# Reading an antibody interface with a transglycosylase SLT domain-containing protein

The target, a transglycosylase SLT domain-containing protein from Chloroflexota: MIDQVFGAYAPAAKRIATCESSMNPKARNTISIGGSHAEGLFQILYPSTWKGTSQASQSPYNASANIKAAHDIFVRDGHSWREWACQP

The starting antibody Fv: VH: QVQLVQSGAEVKKPGSSVKVSCKASGGSINDFTIHWVRQAPGQGLEWMGIIAPALEIAYYNQRFKGRVTITADESTSTAYMELSSLRSEDTAVYYCARILFTGYQLLYLDVWGQGTLVTVSS VL: DIVMTQTPLSLSVTPGQPASISCRSSQSLLKSDGRNRLHWYLQKPGQSPQLLIYEASNRFSGVPDRFSGSGSGTDFTLKISRVEAEDVGVYYCMQSRGAPFTFGQGTKLEIK

In silico complex, binder last:
């Protein structure tokens, strides 16, 4: 899943998922940020950040969708992890 | 309640491999992640890596440089940690521990196995 | 890696007296959500570690209220208001703000 989406960046993506959610695809941060909550494997803000990804119609708790959405953000940021506190 | 029960103590020679098992009872390993943590004699705790059995994804502490492999078998509710190219410095108690999958973001280890002593000596 | 530093490394306490253990991290453990990714464990003699405090200040289920945690960012404290014989062992702080997860060196608590 992560290997196929992130390719050479997969080790860094796995590191991020580890410290963001302990690789829990059902994780929800109960703290609201601007009316959104960090959700899923990569703790992506839903609905605010999520709606701008290719996966906008999917659940952030779908692991495959969350991985693809994380990749969208990583790529749009110029192959940068700056939106995640965990660093590769 | 979930319990993590580990395989028994092992004595190994340098250069060999060891595979420690961690069986979950009272629950399915698909409901949490399994982490491996070791403790050399008289030393502190060192995190080795994680597996999410439900996703078949693992991540390893780079300090082990590809010597560690963490796997799981859903059908037996058992996780495994294999450490290769053993050295005397690898003598330690090896623990498995879990982080539960809930609807909350949990990042702490709440249930630990009893530990497995691995002794590496020639 | 985030380095966790505990002080003291050893502590000898008269029963009924308070104890205090410090944990300092090389990077802030506080995220924008206001939650600190700092946890305290006790390893009693011959036993596996057990969780005491999660996210700096929350007692885990079944942990006596004489245990309390405080601090934020890089500086954290575990306090035992009245030490009992069952509290002997080694106390570890652990961070889960970054991977790999890392532990402090431990603080051995003894009864004198």
């Amino acid at each position: 899943m992560i290997d196929q989406v992130f390719g050479a960046y997969a080790p860094a993506a796995k590191r991020i998922a580890t410290c963001e959610s302990s690789m829990n695809p059902k994780a929800r941060n109960t703290i609201s940020i601007g009316g959104s909550h960090a959700e899923g494997l990569f703790q992506i803000l839903y609905p605010s950040t999520w709606k701008g990804t290719s996966q906008a119609s999917q659940s952030p708790y779908n692991a495959s969708a969350n991985i693809k959405a994380a990749h969208d953000i990583f790529v749009r940021d110029g192959h940068s992890w700056r939106e995640w506190a965990c660093q590769p | 309640q979930v319990q993590l029960v580990q395989s028994g103590a092992e004595v190994k020679k340098p250069g060999s491999s060891v595979k420690v098992s961690c069986k979950a009872s009272g629950g399915s390993i698909n409901d949490f992640t399994i982490h491996w943590v070791r403790q050399a004699p008289g030393q502190g705790l060192e995190w080795m890596g994680i597996i999410a059995p439900a996703l078949e994804i693992a991540y390893y502490n780079q300090r082990f440089k590809g010597r560690v492999t963490i796997t799981a078998d859903e059908s037996t509710s058992t996780a495994y940690m294999e450490l290769s190219s053993l050295r005397s410095e690898d003598t330690a108690v090896y623990y498995c521990a879990r982080i539960l999958f809930t609807g909350y973001q949990l990042l702490y280890l709440d249930v630990w196995g009893q530990g497995t002593l691995v002794t590496v000596s020639s | 890696d985030i380095v966790m530093t505990q002080t003291p490394l050893s502590l000898s306490v008269t029963p009924g007296q308070p104890a205090s253990i410090s944990c300092r991290s090389s990077q802030s453990l506080l995220k924008s959500d206001g939650r600190n990714r700092l946890h305290w464990y006790l390893q009693k003699p011959g036993q596996s570690p057990q969780l005491l405090i999660y996210e700096a200040s929350n007692r885990f289920s079944g942990v006596p209220d004489r245990f309390s945690g405080s601090g934020s960012g890089t500086d954290f404290t575990l306090k035992i208001s009245r030490v009992e014989a069952e509290d002997v062992g080694v106390y570890y702080c652990m961070q889960s703000r970054g991977a790999p997860f890392t532990f402090g060196q431990g603080t051995k608590l003894e009864i004198k």

The site centred on target residues Lys14 to Ile33, running from a helix into a long loop, with additions such as Gln43 and Ala85. The heavy chain (HC) covered target Ser22 and Met23, the light chain (LC) reached Asn29 and Ala85, and both met at Thr18.

Binder residues carry an HC or LC label, and all others belong to the target. Numbering is sequential along each chain. Every structure and outcome here was computed rather than measured. Each candidate was built on and compared with the incumbent, the best design so far.

## Candidate 1

With HC p.Leu107Val and LC p.Arg97Met, the Fv was predicted to bind more weakly than the starting design. In CDR-H3, HC Leu107 had rested against Ser21 and Ser22, whereas the shorter valine only grazed Ser22. In CDR-L3, LC Arg97 had contacted Ala85 and hydrogen-bonded to its backbone, but methionine merely brushed Cys19 and Cys86. Either loss could have mattered, and neither substitution was kept.

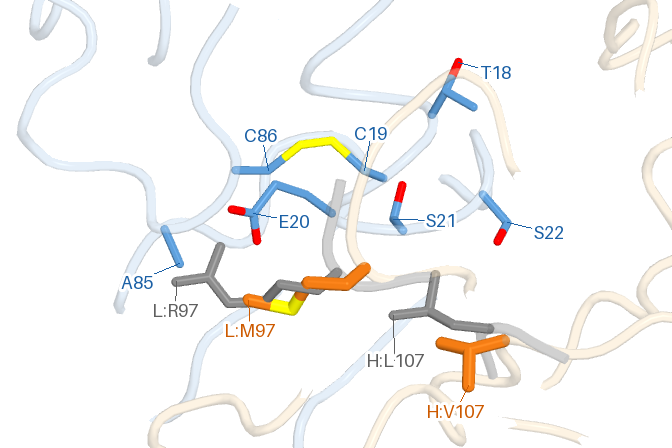
HC p.Leu107Val and LC p.Arg97Met near target Ser22 and Ala85, with old side chains gray, new ones orange and target residues blue. Each close-up shows one of several predicted models, with close polar atoms joined by dashes; a bond that most other predictions lack is treated as absent in the text.

## Candidate 2

The pair HC p.Tyr59Lys and LC p.Ser32Trp greatly underperformed in silico and was discarded. HC Tyr59 in CDR-H2 had lain against Lys14 and Arg15, while LC Ser32 in CDR-L1 had just reached Ile33. The candidate could not be placed reliably on the target. Lysine may have been repelled by its basic neighbours, although the bulky tryptophan could also have interfered.

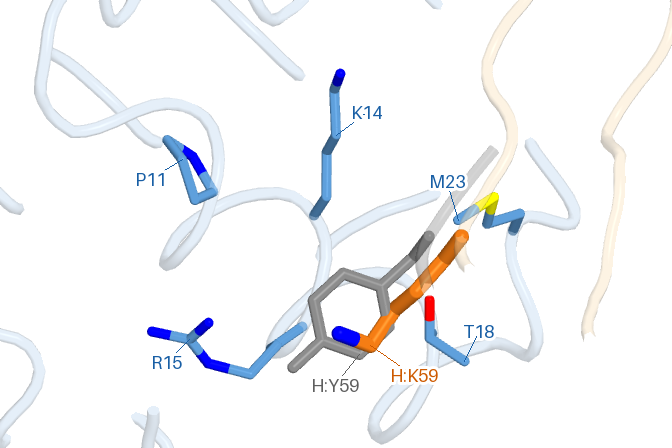
HC p.Tyr59Lys beside target Lys14 and Arg15.

## Candidate 3

Combining HC p.Ile99Tyr with LC p.Ser32Ala made the Fv far less likely to bind, by the model. HC Ile99 in CDR-H3 had sat against Ser22, and LC Ser32 had skimmed Ile33. No dependable binding geometry emerged. One inference was that tyrosine crowded the closely surrounded Ser22. The incumbent stayed.

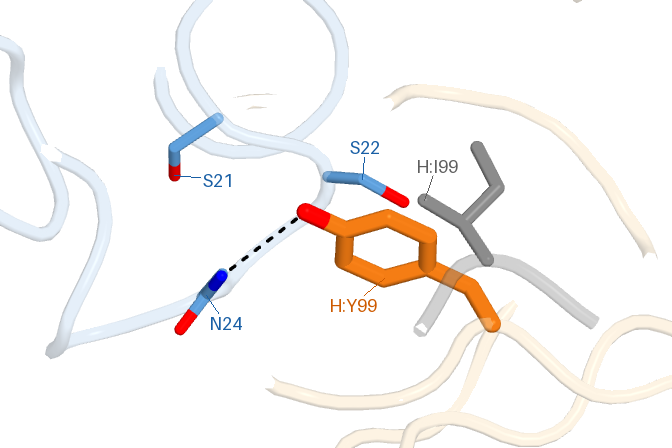
HC p.Ile99Tyr with target Ser21, Ser22 and Asn24.

## Candidate 4

Together, HC p.Leu106Phe and LC p.Phe101Leu were predicted to be deleterious and were dropped. HC position 106 in CDR-H3 made only marginal contact with either side chain. LC Phe101 in CDR-L3 had covered Thr18 and Cys19, but leucine held no consistent contact, and LC Lys31 also lost Ala85. The thinner light-chain interface seemed the likelier cause.

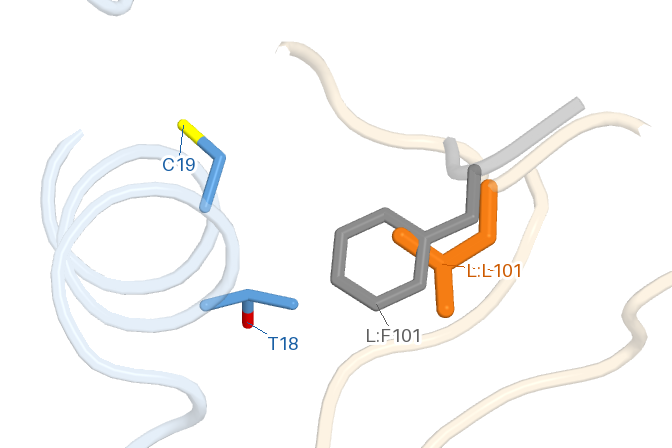
LC p.Phe101Leu beside target Thr18 and Cys19.

## Candidate 5

The Fv bearing HC p.Ala58Leu and LC p.Arg35Asn was predicted to bind far more weakly. HC Ala58 in CDR-H2 had lightly touched Lys14 and Met23, and LC Arg35 in CDR-L1 had hydrogen-bonded to Asn29. The new complex was too uncertain to read. Asparagine may have been too short for that bond, or leucine too large for its space. Both were set aside.

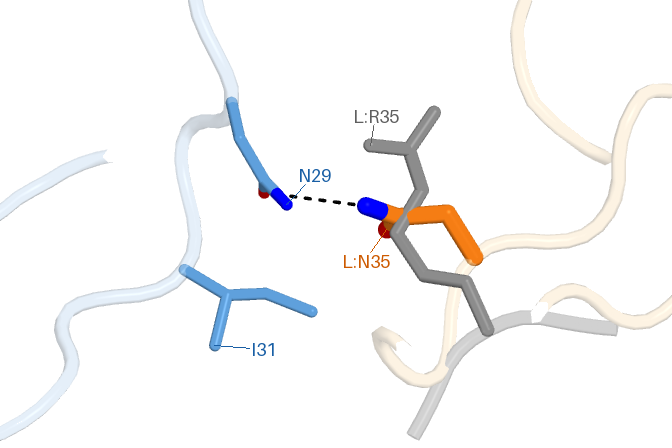
LC p.Arg35Asn near target Asn29 and Ile31.

## Candidate 6

HC p.Ile57Thr with LC p.Asp33Tyr underperformed in silico. In CDR-H2, threonine kept HC Ile57's contacts with Lys14 and Met23 but lost Ile2. In CDR-L1, tyrosine retained Ile31 and added Ile33, but gave up LC Asp33's hydrogen bond to Asn29. HC Leu55 also shifted from Pro25 to Met23. The added packing apparently did not repay the losses, and the incumbent stood.

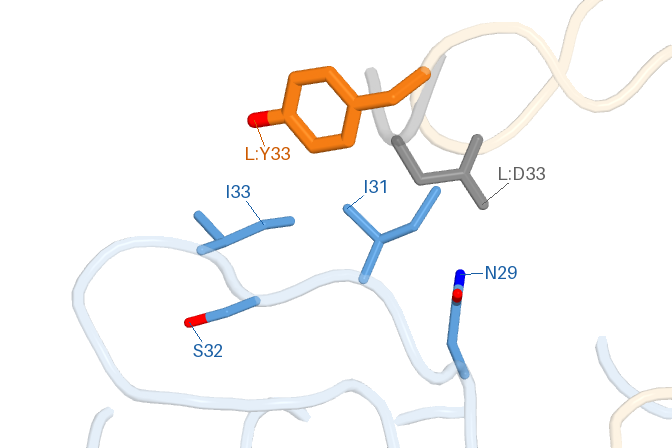
LC p.Asp33Tyr with target Asn29, Ile31 and Ile33.

## Candidate 7

HC p.Tyr59Arg plus LC p.Phe101Leu was predicted to be strongly deleterious and was rejected. The pair removed one ring from Lys14 and Arg15 and another from Thr18 and Cys19, and no trustworthy pose resulted. As in candidate 2, a positive charge had been introduced beside a basic patch, which supported repulsion as an explanation without isolating it.

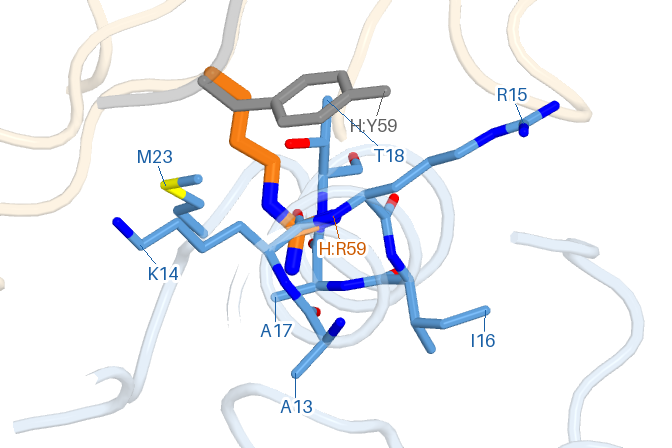
HC p.Tyr59Arg, laid onto the incumbent's pose, near target Lys14, Arg15 and Thr18.

## Candidate 8

By the model, HC p.Thr33Asn and LC p.Ala99Pro left the Fv less likely to bind. Like HC Thr33, the CDR-H1 asparagine hydrogen-bonded to Ser22, though now to its backbone. The CDR-L3 proline preserved LC Ala99's backbone bond to Arg15 and contact with Thr18, adding packing against Arg15 and Cys19.

Elsewhere, HC Tyr59 gained Thr18 and LC Lys31 bonded to the Cys19 backbone. However, HC His35 lost its bond to Ser22, and HC Trp47 and HC Ile50 lost Thr18. These central losses probably outweighed the gains. The starting design remained the incumbent.

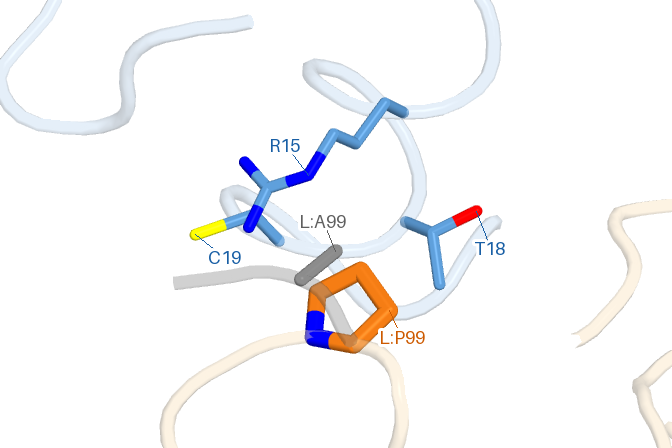
LC p.Ala99Pro beside target Arg15, Thr18 and Cys19.

## Candidate 9

With HC p.Tyr104Asp and LC p.Arg97Phe, the Fv was predicted to bind more tightly. Aspartate in CDR-H3 lay against Thr30, as tyrosine had. Phenylalanine gave up arginine's hydrogen bond but stayed on Ala85, unlike the earlier methionine, suggesting that packing mattered more there.

Meanwhile, HC Thr33 gained Met23, LC Asp33 settled against Asn29, and LC Lys31 bonded to the Cys19 backbone. The benefit may have come from this closer overall fit. Both substitutions entered the new incumbent.

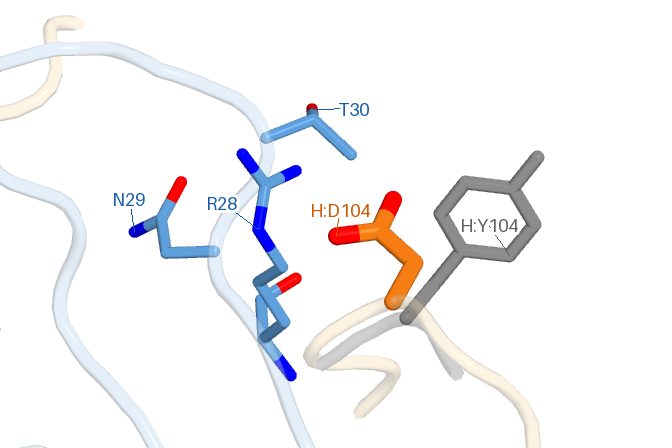
HC p.Tyr104Asp with target Arg28, Asn29 and Thr30.

## Candidate 10

The candidate adding HC p.Tyr59Trp and HC p.Gln105Ile outperformed the incumbent in silico and replaced it. Tryptophan kept an aromatic surface against Lys14 and Arg15 and added a hydrogen bond to the Pro11 backbone, presumably through its indole NH. In CDR-H3, isoleucine surrendered glutamine's hydrogen bonds to Gln43 and the Glu20 backbone, but still touched Gln43 and gained Asn29. HC Thr33 lost Met23. Those glutamine bonds appeared dispensable, although neither substitution could be credited alone.

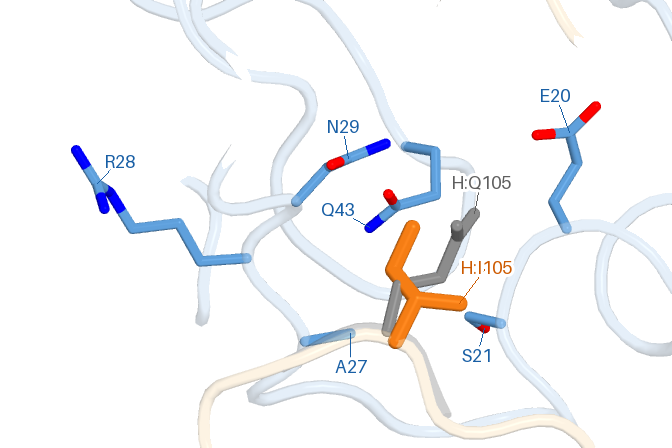
HC p.Gln105Ile among target Glu20, Ala27, Asn29 and Gln43.

## Candidate 11

HC p.Leu55Arg and HC p.Ile99Val made the Fv much less likely to bind, by the model, and were not retained. HC Leu55 in CDR-H2 had occupied a nonpolar patch formed by Pro25 and Leu41, and HC Ile99 had met Ser22. The new binding orientation was unresolved. A charged arginine plausibly suited that patch poorly, and valine may have left a gap.

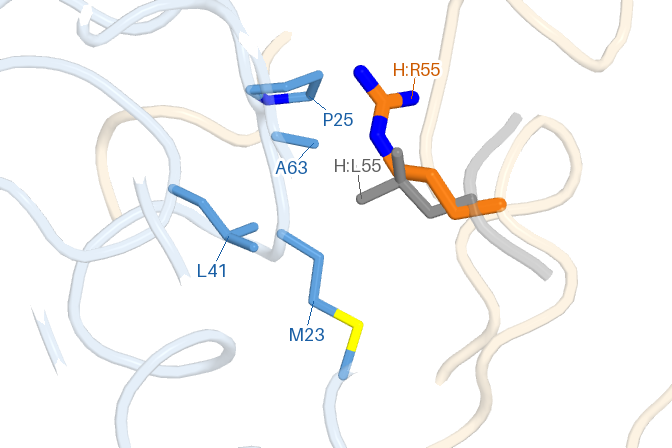
HC p.Leu55Arg, laid onto the incumbent's pose, near target Pro25 and Leu41.

## Candidate 12

The pairing of HC p.Ile50His and LC p.Arg35Met underperformed in silico by a wide margin. In CDR-H2, histidine kept isoleucine's contacts with Thr18, Ser22 and Met23 and added a hydrogen bond to Thr18. Methionine lost LC Arg35's bond to Asn29 and found no lasting replacement. That loss, or the cost of burying a polar histidine, could explain the result. The incumbent was unchanged.

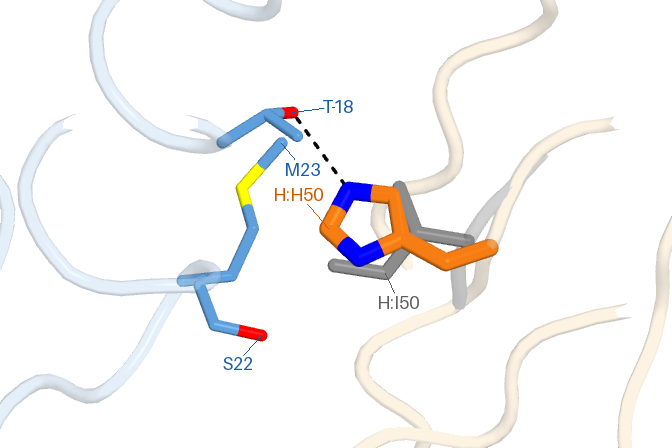
HC p.Ile50His with target Thr18, Ser22 and Met23.

## Candidate 13

Carrying HC p.Phe101Ile and LC p.Lys31Glu, the Fv was predicted to bind more weakly. HC Phe101 in CDR-H3 had spanned Met23, Asn24 and Pro25, whereas isoleucine met Asn24 and Lys26. In CDR-L1, the charge reversal replaced a salt bridge to Glu20 with a probably repulsive pairing and removed contacts with Cys19 and Ala85. LC Arg35 also lost its Asn29 bond, although HC Thr33 regained Met23. Neither substitution was kept.

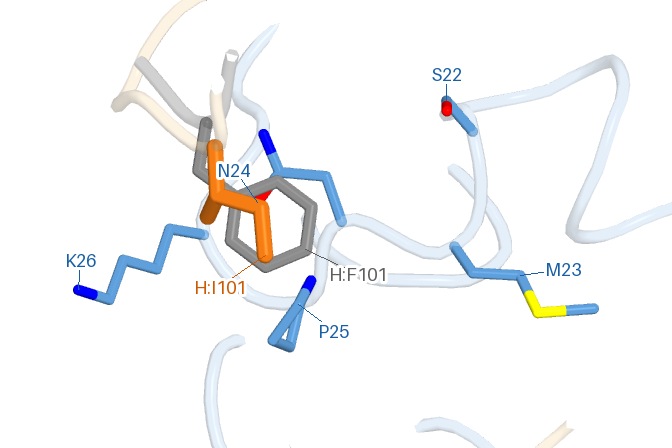
HC p.Phe101Ile along target Met23, Asn24, Pro25 and Lys26.

## Candidate 14

Together, LC p.Ser32Arg and LC p.Phe101His were predicted to be beneficial, and both were carried forward. The long arginine lay against Ile33, which serine had scarcely reached. Histidine only brushed Thr18 and Cys19, where phenylalanine had made fuller contact, and LC Ala99 lost a contact with Cys19. The Ile33 packing may have compensated, but the contacts offered no clear case for histidine.

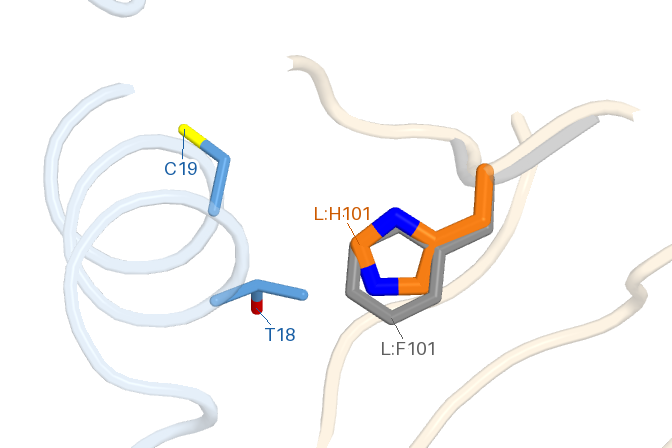
LC p.Phe101His beside target Thr18 and Cys19.

## Candidate 15

With HC p.Phe101Ala and HC p.Asp104Asn, the Fv was predicted to bind far more weakly. Alanine kept Asn24 but lost Met23 and Pro25. Asparagine only skimmed Asn24, Arg28 and Thr30, whereas aspartate had rested on Thr30. HC Thr33 gained Met23 and a bond to the Ser22 backbone, and HC Ile105 formed a backbone bond with Arg28. These apparently failed to offset the lost packing, and the incumbent remained.

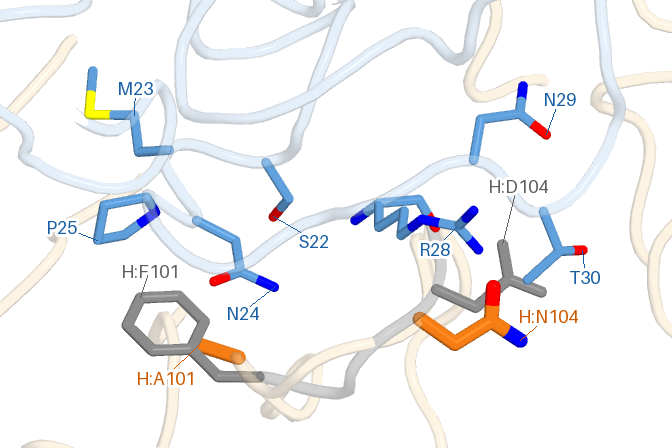
HC p.Phe101Ala and HC p.Asp104Asn near target Met23, Asn24, Pro25 and Thr30.

## The resulting design

The best design overall was candidate 14: VH: QVQLVQSGAEVKKPGSSVKVSCKASGGSINDFTIHWVRQAPGQGLEWMGIIAPALEIAWYNQRFKGRVTITADESTSTAYMELSSLRSEDTAVYYCARILFTGDILLYLDVWGQGTLVTVSS VL: DIVMTQTPLSLSVTPGQPASISCRSSQSLLKRDGRNRLHWYLQKPGQSPQLLIYEASNRFSGVPDRFSGSGSGTDFTLKISRVEAEDVGVYYCMQSFGAPHTFGQGTKLEIK

It carried HC p.Tyr59Trp, HC p.Tyr104Asp, HC p.Gln105Ile, LC p.Ser32Arg, LC p.Arg97Phe and LC p.Phe101His, and was predicted to bind far more tightly than the start. In its confidently modelled interface, HC Ile105 lay against Ala27 and Asn29.

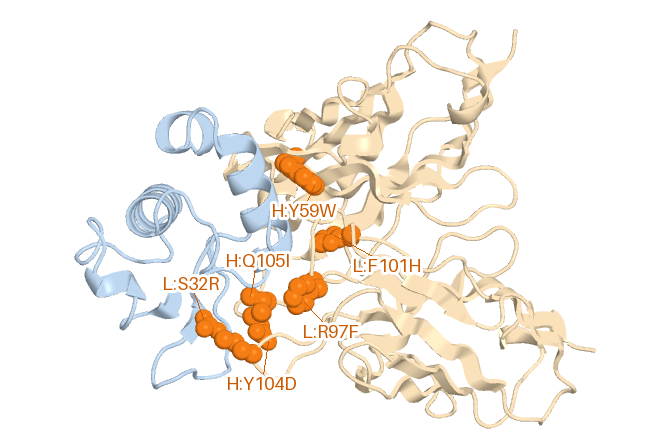
The whole final complex, with the target pale blue, the binder pale orange and side chains that differ from the start as orange spheres.

## What this target wanted from a binder

Because substitutions came in pairs, each positional preference remained an inference. At the centre, the predictions favored nonpolar coverage of the Met23 and Pro25 region by HC Ile50, HC Leu55, HC Ile57 and the ring of HC Phe101. They also favored keeping Ser22 hydrogen-bonded by HC Thr33 and HC His35 and flanked by HC Ile99 and HC Leu107.

Around this core, the preferred design placed uncharged aromatics at HC position 59, against Lys14 and Arg15, and at LC position 97, against Ala85. It kept a positive LC Lys31 for Glu20, with LC Asp33 and LC Arg35 as hydrogen-bond partners for Asn29. It also accommodated a long LC Arg32, an acidic HC Asp104, a nonpolar HC Ile105 and a lightly engaged LC His101.

The predictions argued against like charges beside Lys14, Arg15 or Glu20, charge on the Pro25 and Leu41 patch, a smaller side chain at HC position 101, and new contacts bought at the expense of hydrogen bonds to Ser22 or Asn29.